Designing a minibinder against an HTH cro/C1-type domain-containing protein

The target was an HTH cro/C1-type domain-containing protein, with this sequence: MVRLPLTPAEVERGQRLGALLRRGRGERSMLETALDAGVSPETLRKIESGRVATPAFPTIAAIAGVLGLSLDQVWAEINRPHAEAGPTGPGPTAREQLAS

The binder started as: EITIDDIFDEAKALLGPGMSKRALLYFYDSFDKLEDKYKEGKLSKKEVQKLMKIVVKKAKEIDQQ

Predicted starting complex, target first:
Amino acid sequence: MVRLPLTPAEVERGQRLGALLRRGRGERSMLETALDAGVSPETLRKIESGRVATPAFPTIAAIAGVLGLSLDQVWAEINRPHAEAGPTGPGPTAREQLAS
Amino acid sequence: EITIDDIFDEAKALLGPGMSKRALLYFYDSFDKLEDKYKEGKLSKKEVQKLMKIVVKKAKEIDQQ
């Protein structure tokens, strides 16, 4: 089975990821960032613009590492609800807020 | 109708494969700057497209050095 069409949620997450990475890159060279992350500049451009909505996790981690973004920041941005107030319940986790 | 991403894809195709690092640095840095000017309202899409064709020519000249 070839790849299925992306869902609206996947498209939105890709847009958020791309925007975060593009902001993190700022004025840094696109080519140097891509090479340091082990991806082609075309791949980096597509990810930053949201055209690759679901990049592989190792690719995301490599780019984030080059840009000095924590994976927690990346995950929080990708999963940021546009209307978080009320609908979903508590969602507690065992992972307390020990990090700071 | 045409997007900045379409302009980038067109320009990259014109540049072709096998460019030196120096040529690629010039190409990608130039695109970033032109895109920024477009976002600031200082350039139209048509102007970015025309300028990127010039950037490709210069990148190829740099590659030959």

Every structure and every change in binding here came from computer predictions, and none was measured.

The first step was Asp9→Glu + Tyr28→Val. In the starting binder, our initial reference, Asp9 formed a salt bridge with target Arg51, and Tyr28 lay against target Met30, Leu31 and Pro41. With these mutations, predicted affinity fell sharply. The variant had no reliable placement on the target, but valine was plausibly too short to cover that nonpolar patch.

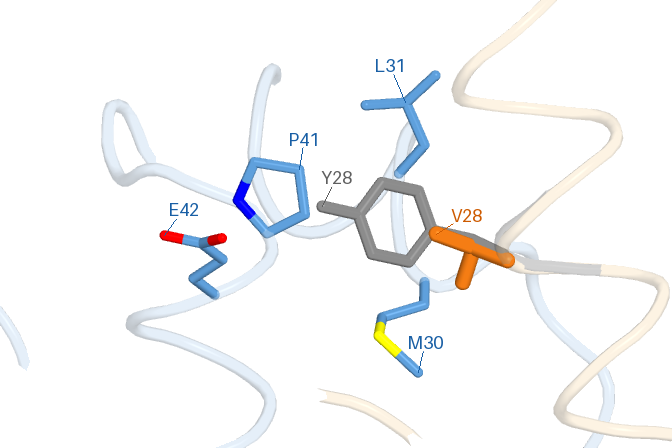
Tyr28→Val, overlaid on the earlier pose near target Met30, Leu31 and Pro41, with the old side chain gray, the new one orange and target residues blue. Here and below, any dashes link polar atoms that lie close in one sampled model; the text counts only contacts that most of the models share.

Next came Asp9→Asn + Leu25→Ile, changing the same aspartate and a leucine in the binder's second helix that rested on target Leu31 and Glu32. Afterward, computed affinity was lower, and the pose was uncertain. Asparagine lacks the charge to pair with target Arg51, which may have contributed.

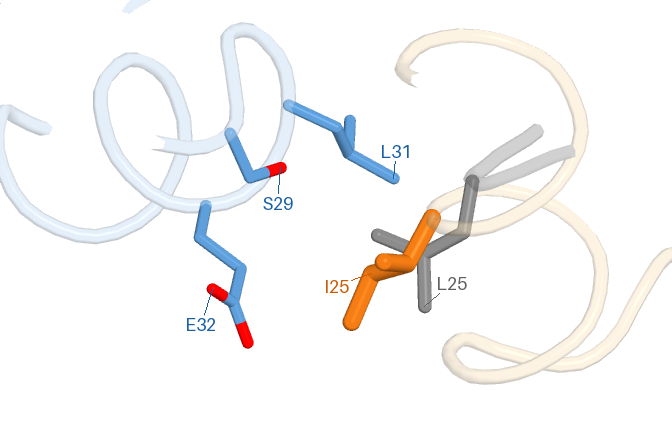
Leu25→Ile beside target Ser29, Leu31 and Glu32.

Leu25→Tyr + Asp32→Met + Asp36→Glu replaced that leucine and two aspartates, paired with target Arg25 and Arg22 respectively. Once these were introduced, the binder was predicted to be much weaker. Its contacts could not be trusted, though methionine would have forfeited a salt bridge.

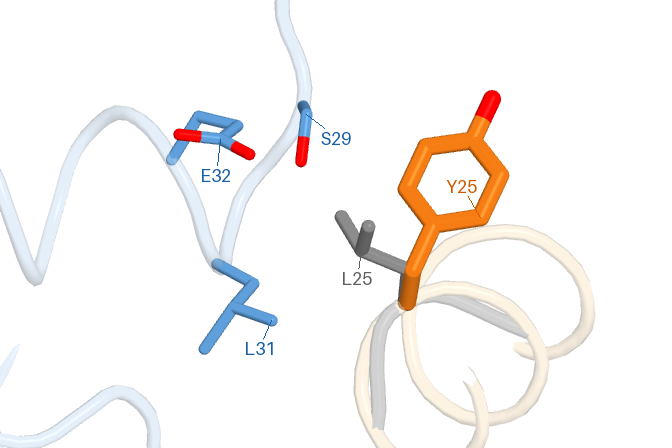
Leu25→Tyr, overlaid on the earlier pose near target Leu31 and Glu32.

Now consider Asp5→Phe + Leu24→Arg. Binder Asp5 paired with target Arg45 and leaned on target Arg51, while binder Leu24 only grazed target Leu31. The prediction flagged this pair as looser than the reference. No dependable pose emerged; removing an acid and adding a base may have suited this arginine-rich surface poorly.

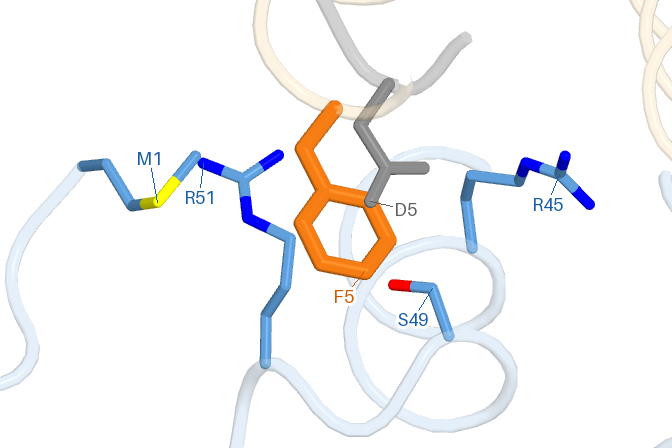
Asp5→Phe with target Arg45, Ser49 and Arg51.

Lys21→Phe + Asp32→Lys + Glu35→Asp altered the binder's salt-bridge partners for target Glu32, Arg25 and Arg45, in that order. Grafting these onto the reference greatly loosened its modelled grip. The geometry was unresolved, but a lysine facing target Arg25 could have turned attraction into repulsion.

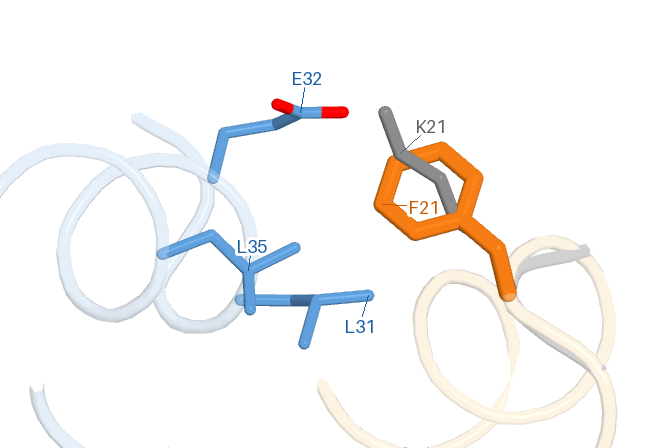
Lys21→Phe, overlaid on the earlier pose near target Leu31, Glu32 and Leu35.

Lys21→Phe + Asp32→Tyr put aromatic rings where the binder had paired with target Glu32 and Arg25. Under these mutations, predicted binding was far worse, with no convincing pose. Neither ring carries a charge, so lost salt bridges were a likely cost.

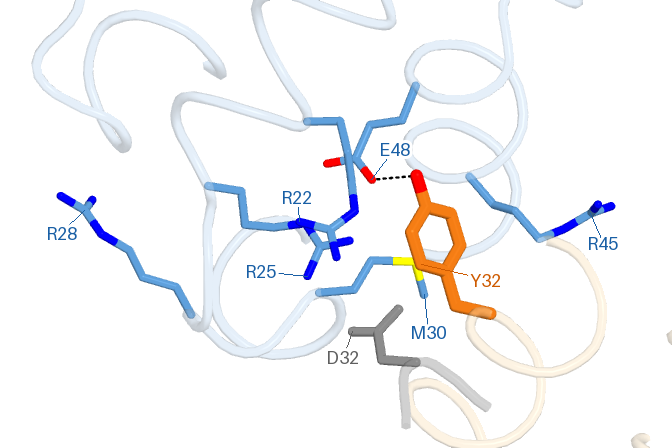
Asp32→Tyr among target Arg22, Arg25, Arg28 and Met30.

Leu24→Met + Leu25→Ser changed the neighboring binder leucines at target Leu31, the second of which also touched target Glu32. When these went in, computed affinity fell. The placement was doubtful, though serine may have been too small to replace leucine's packing.

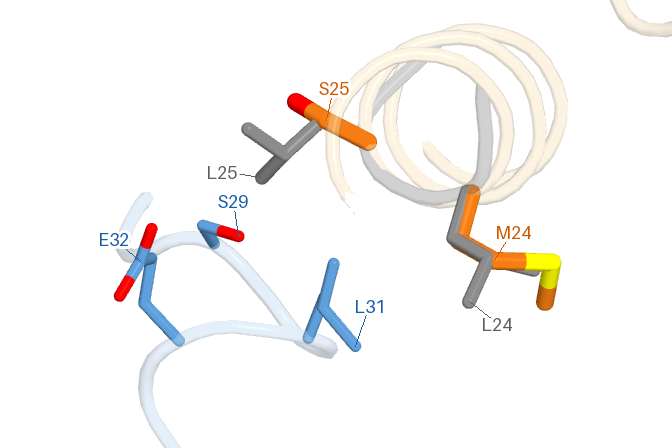
Leu24→Met + Leu25→Ser, overlaid on the earlier pose near target Leu31 and Glu32.

Then came Asp5→Thr + Leu25→Ala + Phe31→Arg. Binder Asp5 and Phe31 both met target Arg45, and the leucine lay on target Leu31 and Glu32. After this step, expected affinity was much lower. There was no trustworthy pose to inspect, but placing arginine beside target Arg45 was one plausible liability.

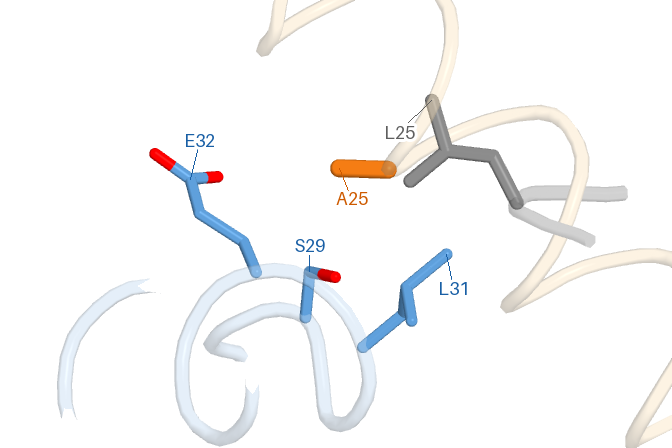
Leu25→Ala with target Ser29, Leu31 and Glu32.

Leu25→Gln + Phe31→Gln put neutral amides in place of that leucine and the ring resting on target Arg45. Once they were introduced, the binder was predicted to be far tighter, and it became the reference. Binder Gln25 hydrogen-bonded to target Glu32, while binder Gln31 only brushed target Met30 and Arg45. That arginine gained a salt bridge with binder Asp9 and lost one with binder Glu35, and binder Tyr28 picked up contact with target Glu42. Glutamine may have offered a combination of reach, flexibility and polarity that isoleucine, tyrosine, serine and alanine lacked at position 25, although neither mutation was tested alone.

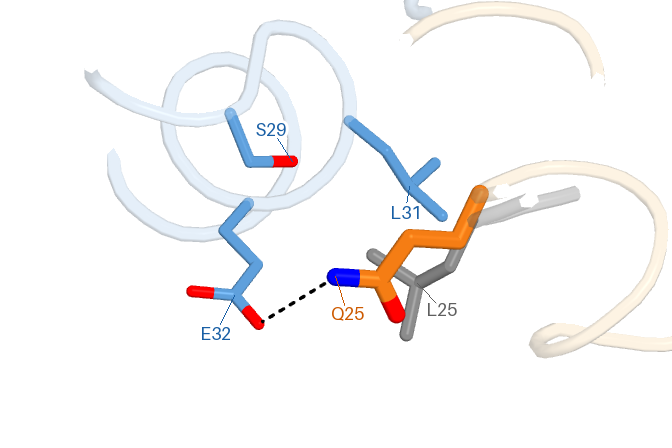
Leu25→Gln beside target Ser29, Leu31 and Glu32.

The next step was Asp5→Asn + Phe27→Tyr. By now binder Asp5 simply leaned on target Arg51, and binder Phe27 had no lasting target contact. The prediction flagged this variant as tighter, so both mutations were carried forward. The asparagine still touched target Arg51, the new tyrosine found no steady partner, and binder Tyr28 lost its packing against target Glu42. These contacts did not explain the gain.

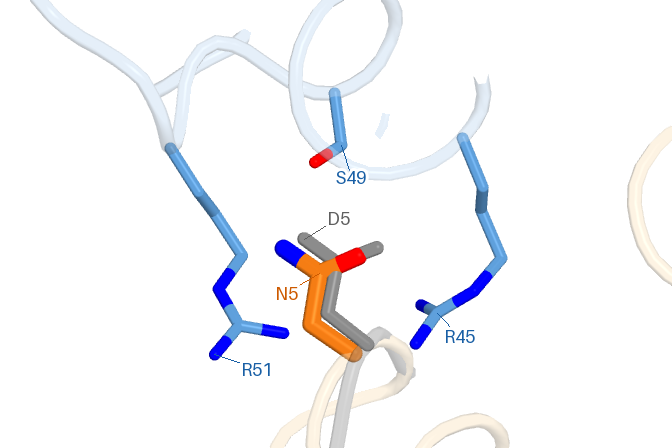
Asp5→Asn near target Arg45, Ser49 and Arg51, with the old binder overlaid on the new pose.

Take Phe8→Gln + Tyr38→Val + Lys39→Gln. The phenylalanine lay against target Arg45, the tyrosine had no regular target partner, and the lysine sat near the like charge of target Arg22. Grafting these onto the reference loosened its predicted grip considerably. None of the new residues held a steady contact, and the binder shifted: its Ile2 met target Gly38 and Val39, and its Ile7 met target Leu31, while its Asn5 left target Arg51 and its Asp9 lost the bridge to target Arg45. Losing the Phe8 ring may have outweighed any relief from repulsion.

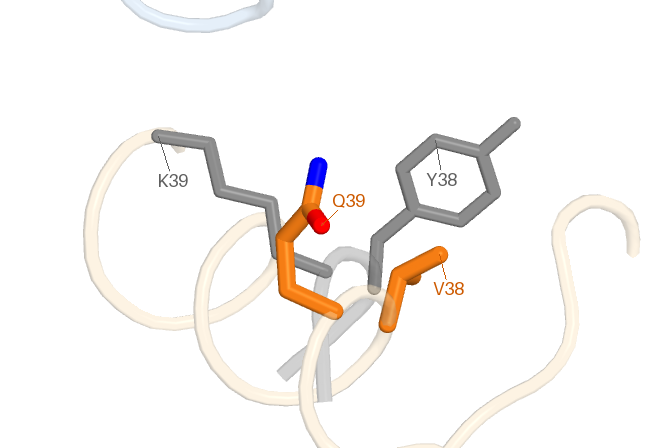
Tyr38→Val + Lys39→Gln, with the old binder overlaid on the new pose and no target residue near enough to draw.

Asp9→Tyr + Lys21→Asp + Lys39→Ile followed. The aspartate bridged target Arg45 and Arg51 despite the nearby target Glu42; binder Lys21 paired with target Glu32 and touched target Leu35; binder Lys39 still neighbored target Arg22. Under these mutations, modelled binding was much worse. The pose was unreliable, but removing the bridging acid and facing target Glu32 with another negative charge could both have hurt.

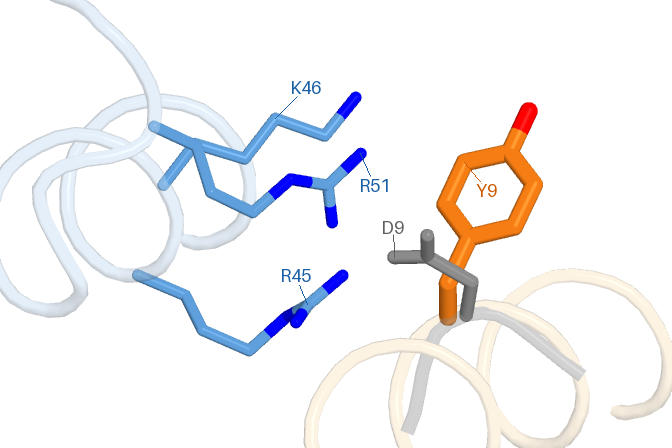
Asp9→Tyr, overlaid on the earlier pose near target Arg45, Lys46 and Arg51.

Lys21→Arg + Lys37→Leu kept a positive charge opposite target Glu32 and replaced a lysine with no persistent target contact. When these went into the binder, predicted affinity fell steeply. The pose moved, and the arginine only skimmed target Leu31, Glu32 and Leu35. The salt bridge was gone, but this step could not show which mutation was responsible for the drop.

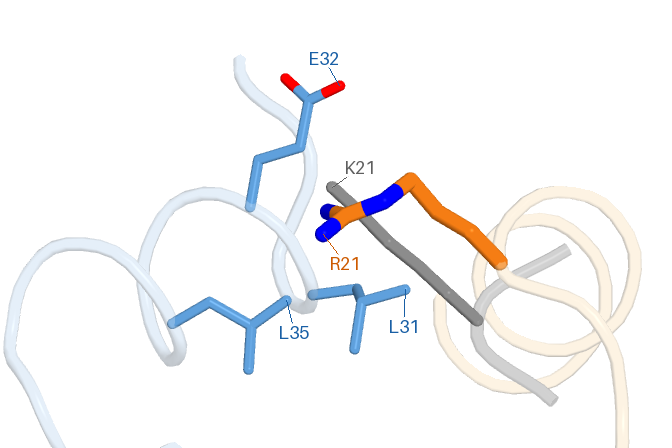
Lys21→Arg with target Leu31, Glu32 and Leu35.

Lys21→Tyr + Leu24→Trp + Tyr38→Val changed the lysine paired with target Glu32, a leucine now settled against target Leu31, and a tyrosine without a steady target partner. Afterward, computed affinity was far lower. No clear placement emerged; the two bulky rings may have crowded the surface around target Leu31.

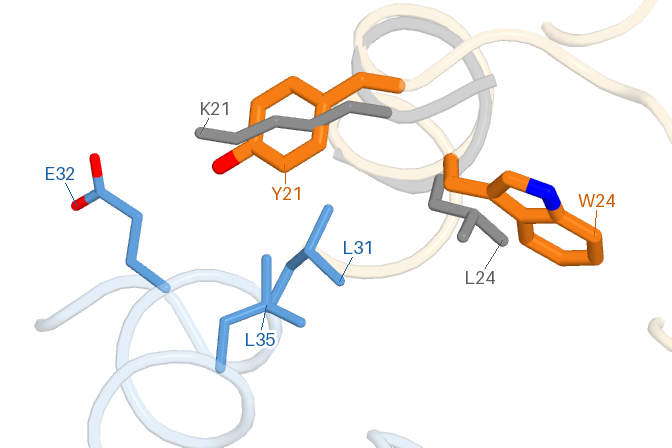
Lys21→Tyr + Leu24→Trp near target Leu31, Glu32 and Leu35.

Glu1→Ser + Lys21→Arg + Lys57→Glu changed that same lysine, along with residues at the binder's amino terminus and in its third helix, neither in regular contact with the target. Once these were introduced, the binder was predicted to be tighter, and it became the reference. Its Ser1 and Glu57 made no steady contacts, and its Arg21 again just grazed target Leu31, Glu32 and Leu35. The same arginine had now accompanied both a loss and a gain, so its companions probably made the difference, though the contacts did not show how.

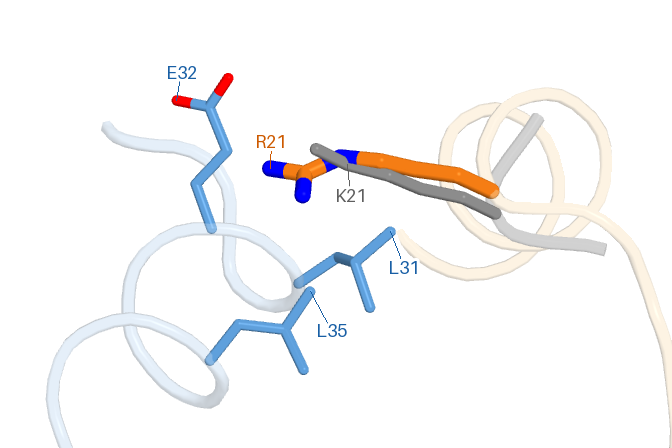
Lys21→Arg beside target Leu31, Glu32 and Leu35.

Lys12→Gln + Arg21→Ala replaced a lysine lying against target Glu42 and trimmed that lightly engaged arginine. The prediction flagged the pair as far looser than the reference. The glutamine still touched target Glu42 and the alanine brushed target Leu31, but binder Phe8 lost its hold on target Arg45. Positive charge near the two target glutamates may have helped even without salt bridges.

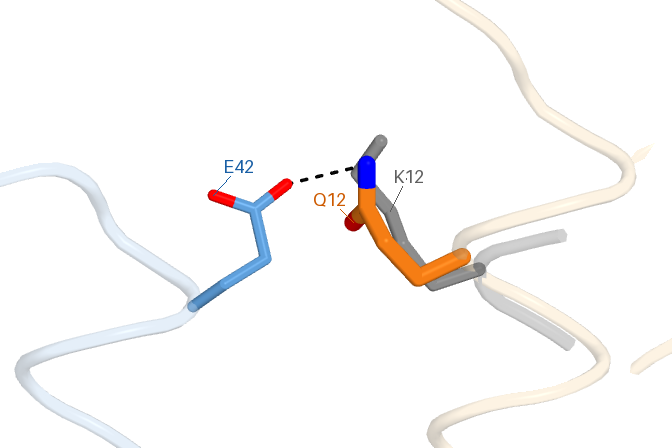
Lys12→Gln with target Glu42.

The best design overall combined Leu25→Gln + Phe31→Gln, Asp5→Asn + Phe27→Tyr, and Glu1→Ser + Lys21→Arg + Lys57→Glu. It was predicted to bind far better than the start, through a confidently modelled interface.

Its sequence was: SITINDIFDEAKALLGPGMSRRALQYYYDSQDKLEDKYKEGKLSKKEVQKLMKIVVEKAKEIDQQ

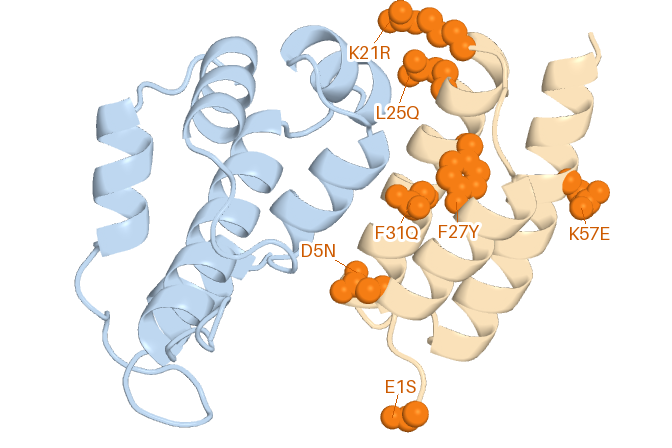
The final complex, with the target pale blue, the binder pale orange and side chains that differ from the start as orange spheres.

So what did this target want? The predictions favored binder acids facing its arginines: Asp9 with target Arg45 and Arg51, Asp32 with target Arg25, and Asp36 with target Arg22. They also favored nonpolar packing, with binder Phe8 on target Arg45, binder Leu24 on target Leu31, and binder Tyr28 covering target Met30 and Pro41 while hydrogen-bonding to target Glu42. Binder Asn5 and Lys12 completed the interface against target Arg51 and Glu42. Glutamines at binder positions 25 and 31 together brought the largest predicted gain, although neither was a main contact in the end.

The predictions disfavored variants that replaced the binder's aspartates at 9 or 32, removed its rings at 8 or 28, put a larger residue at 24, or gave up positive charge at 12 or 21. Because every step changed several residues, each of those preferences remained an inference from combinations.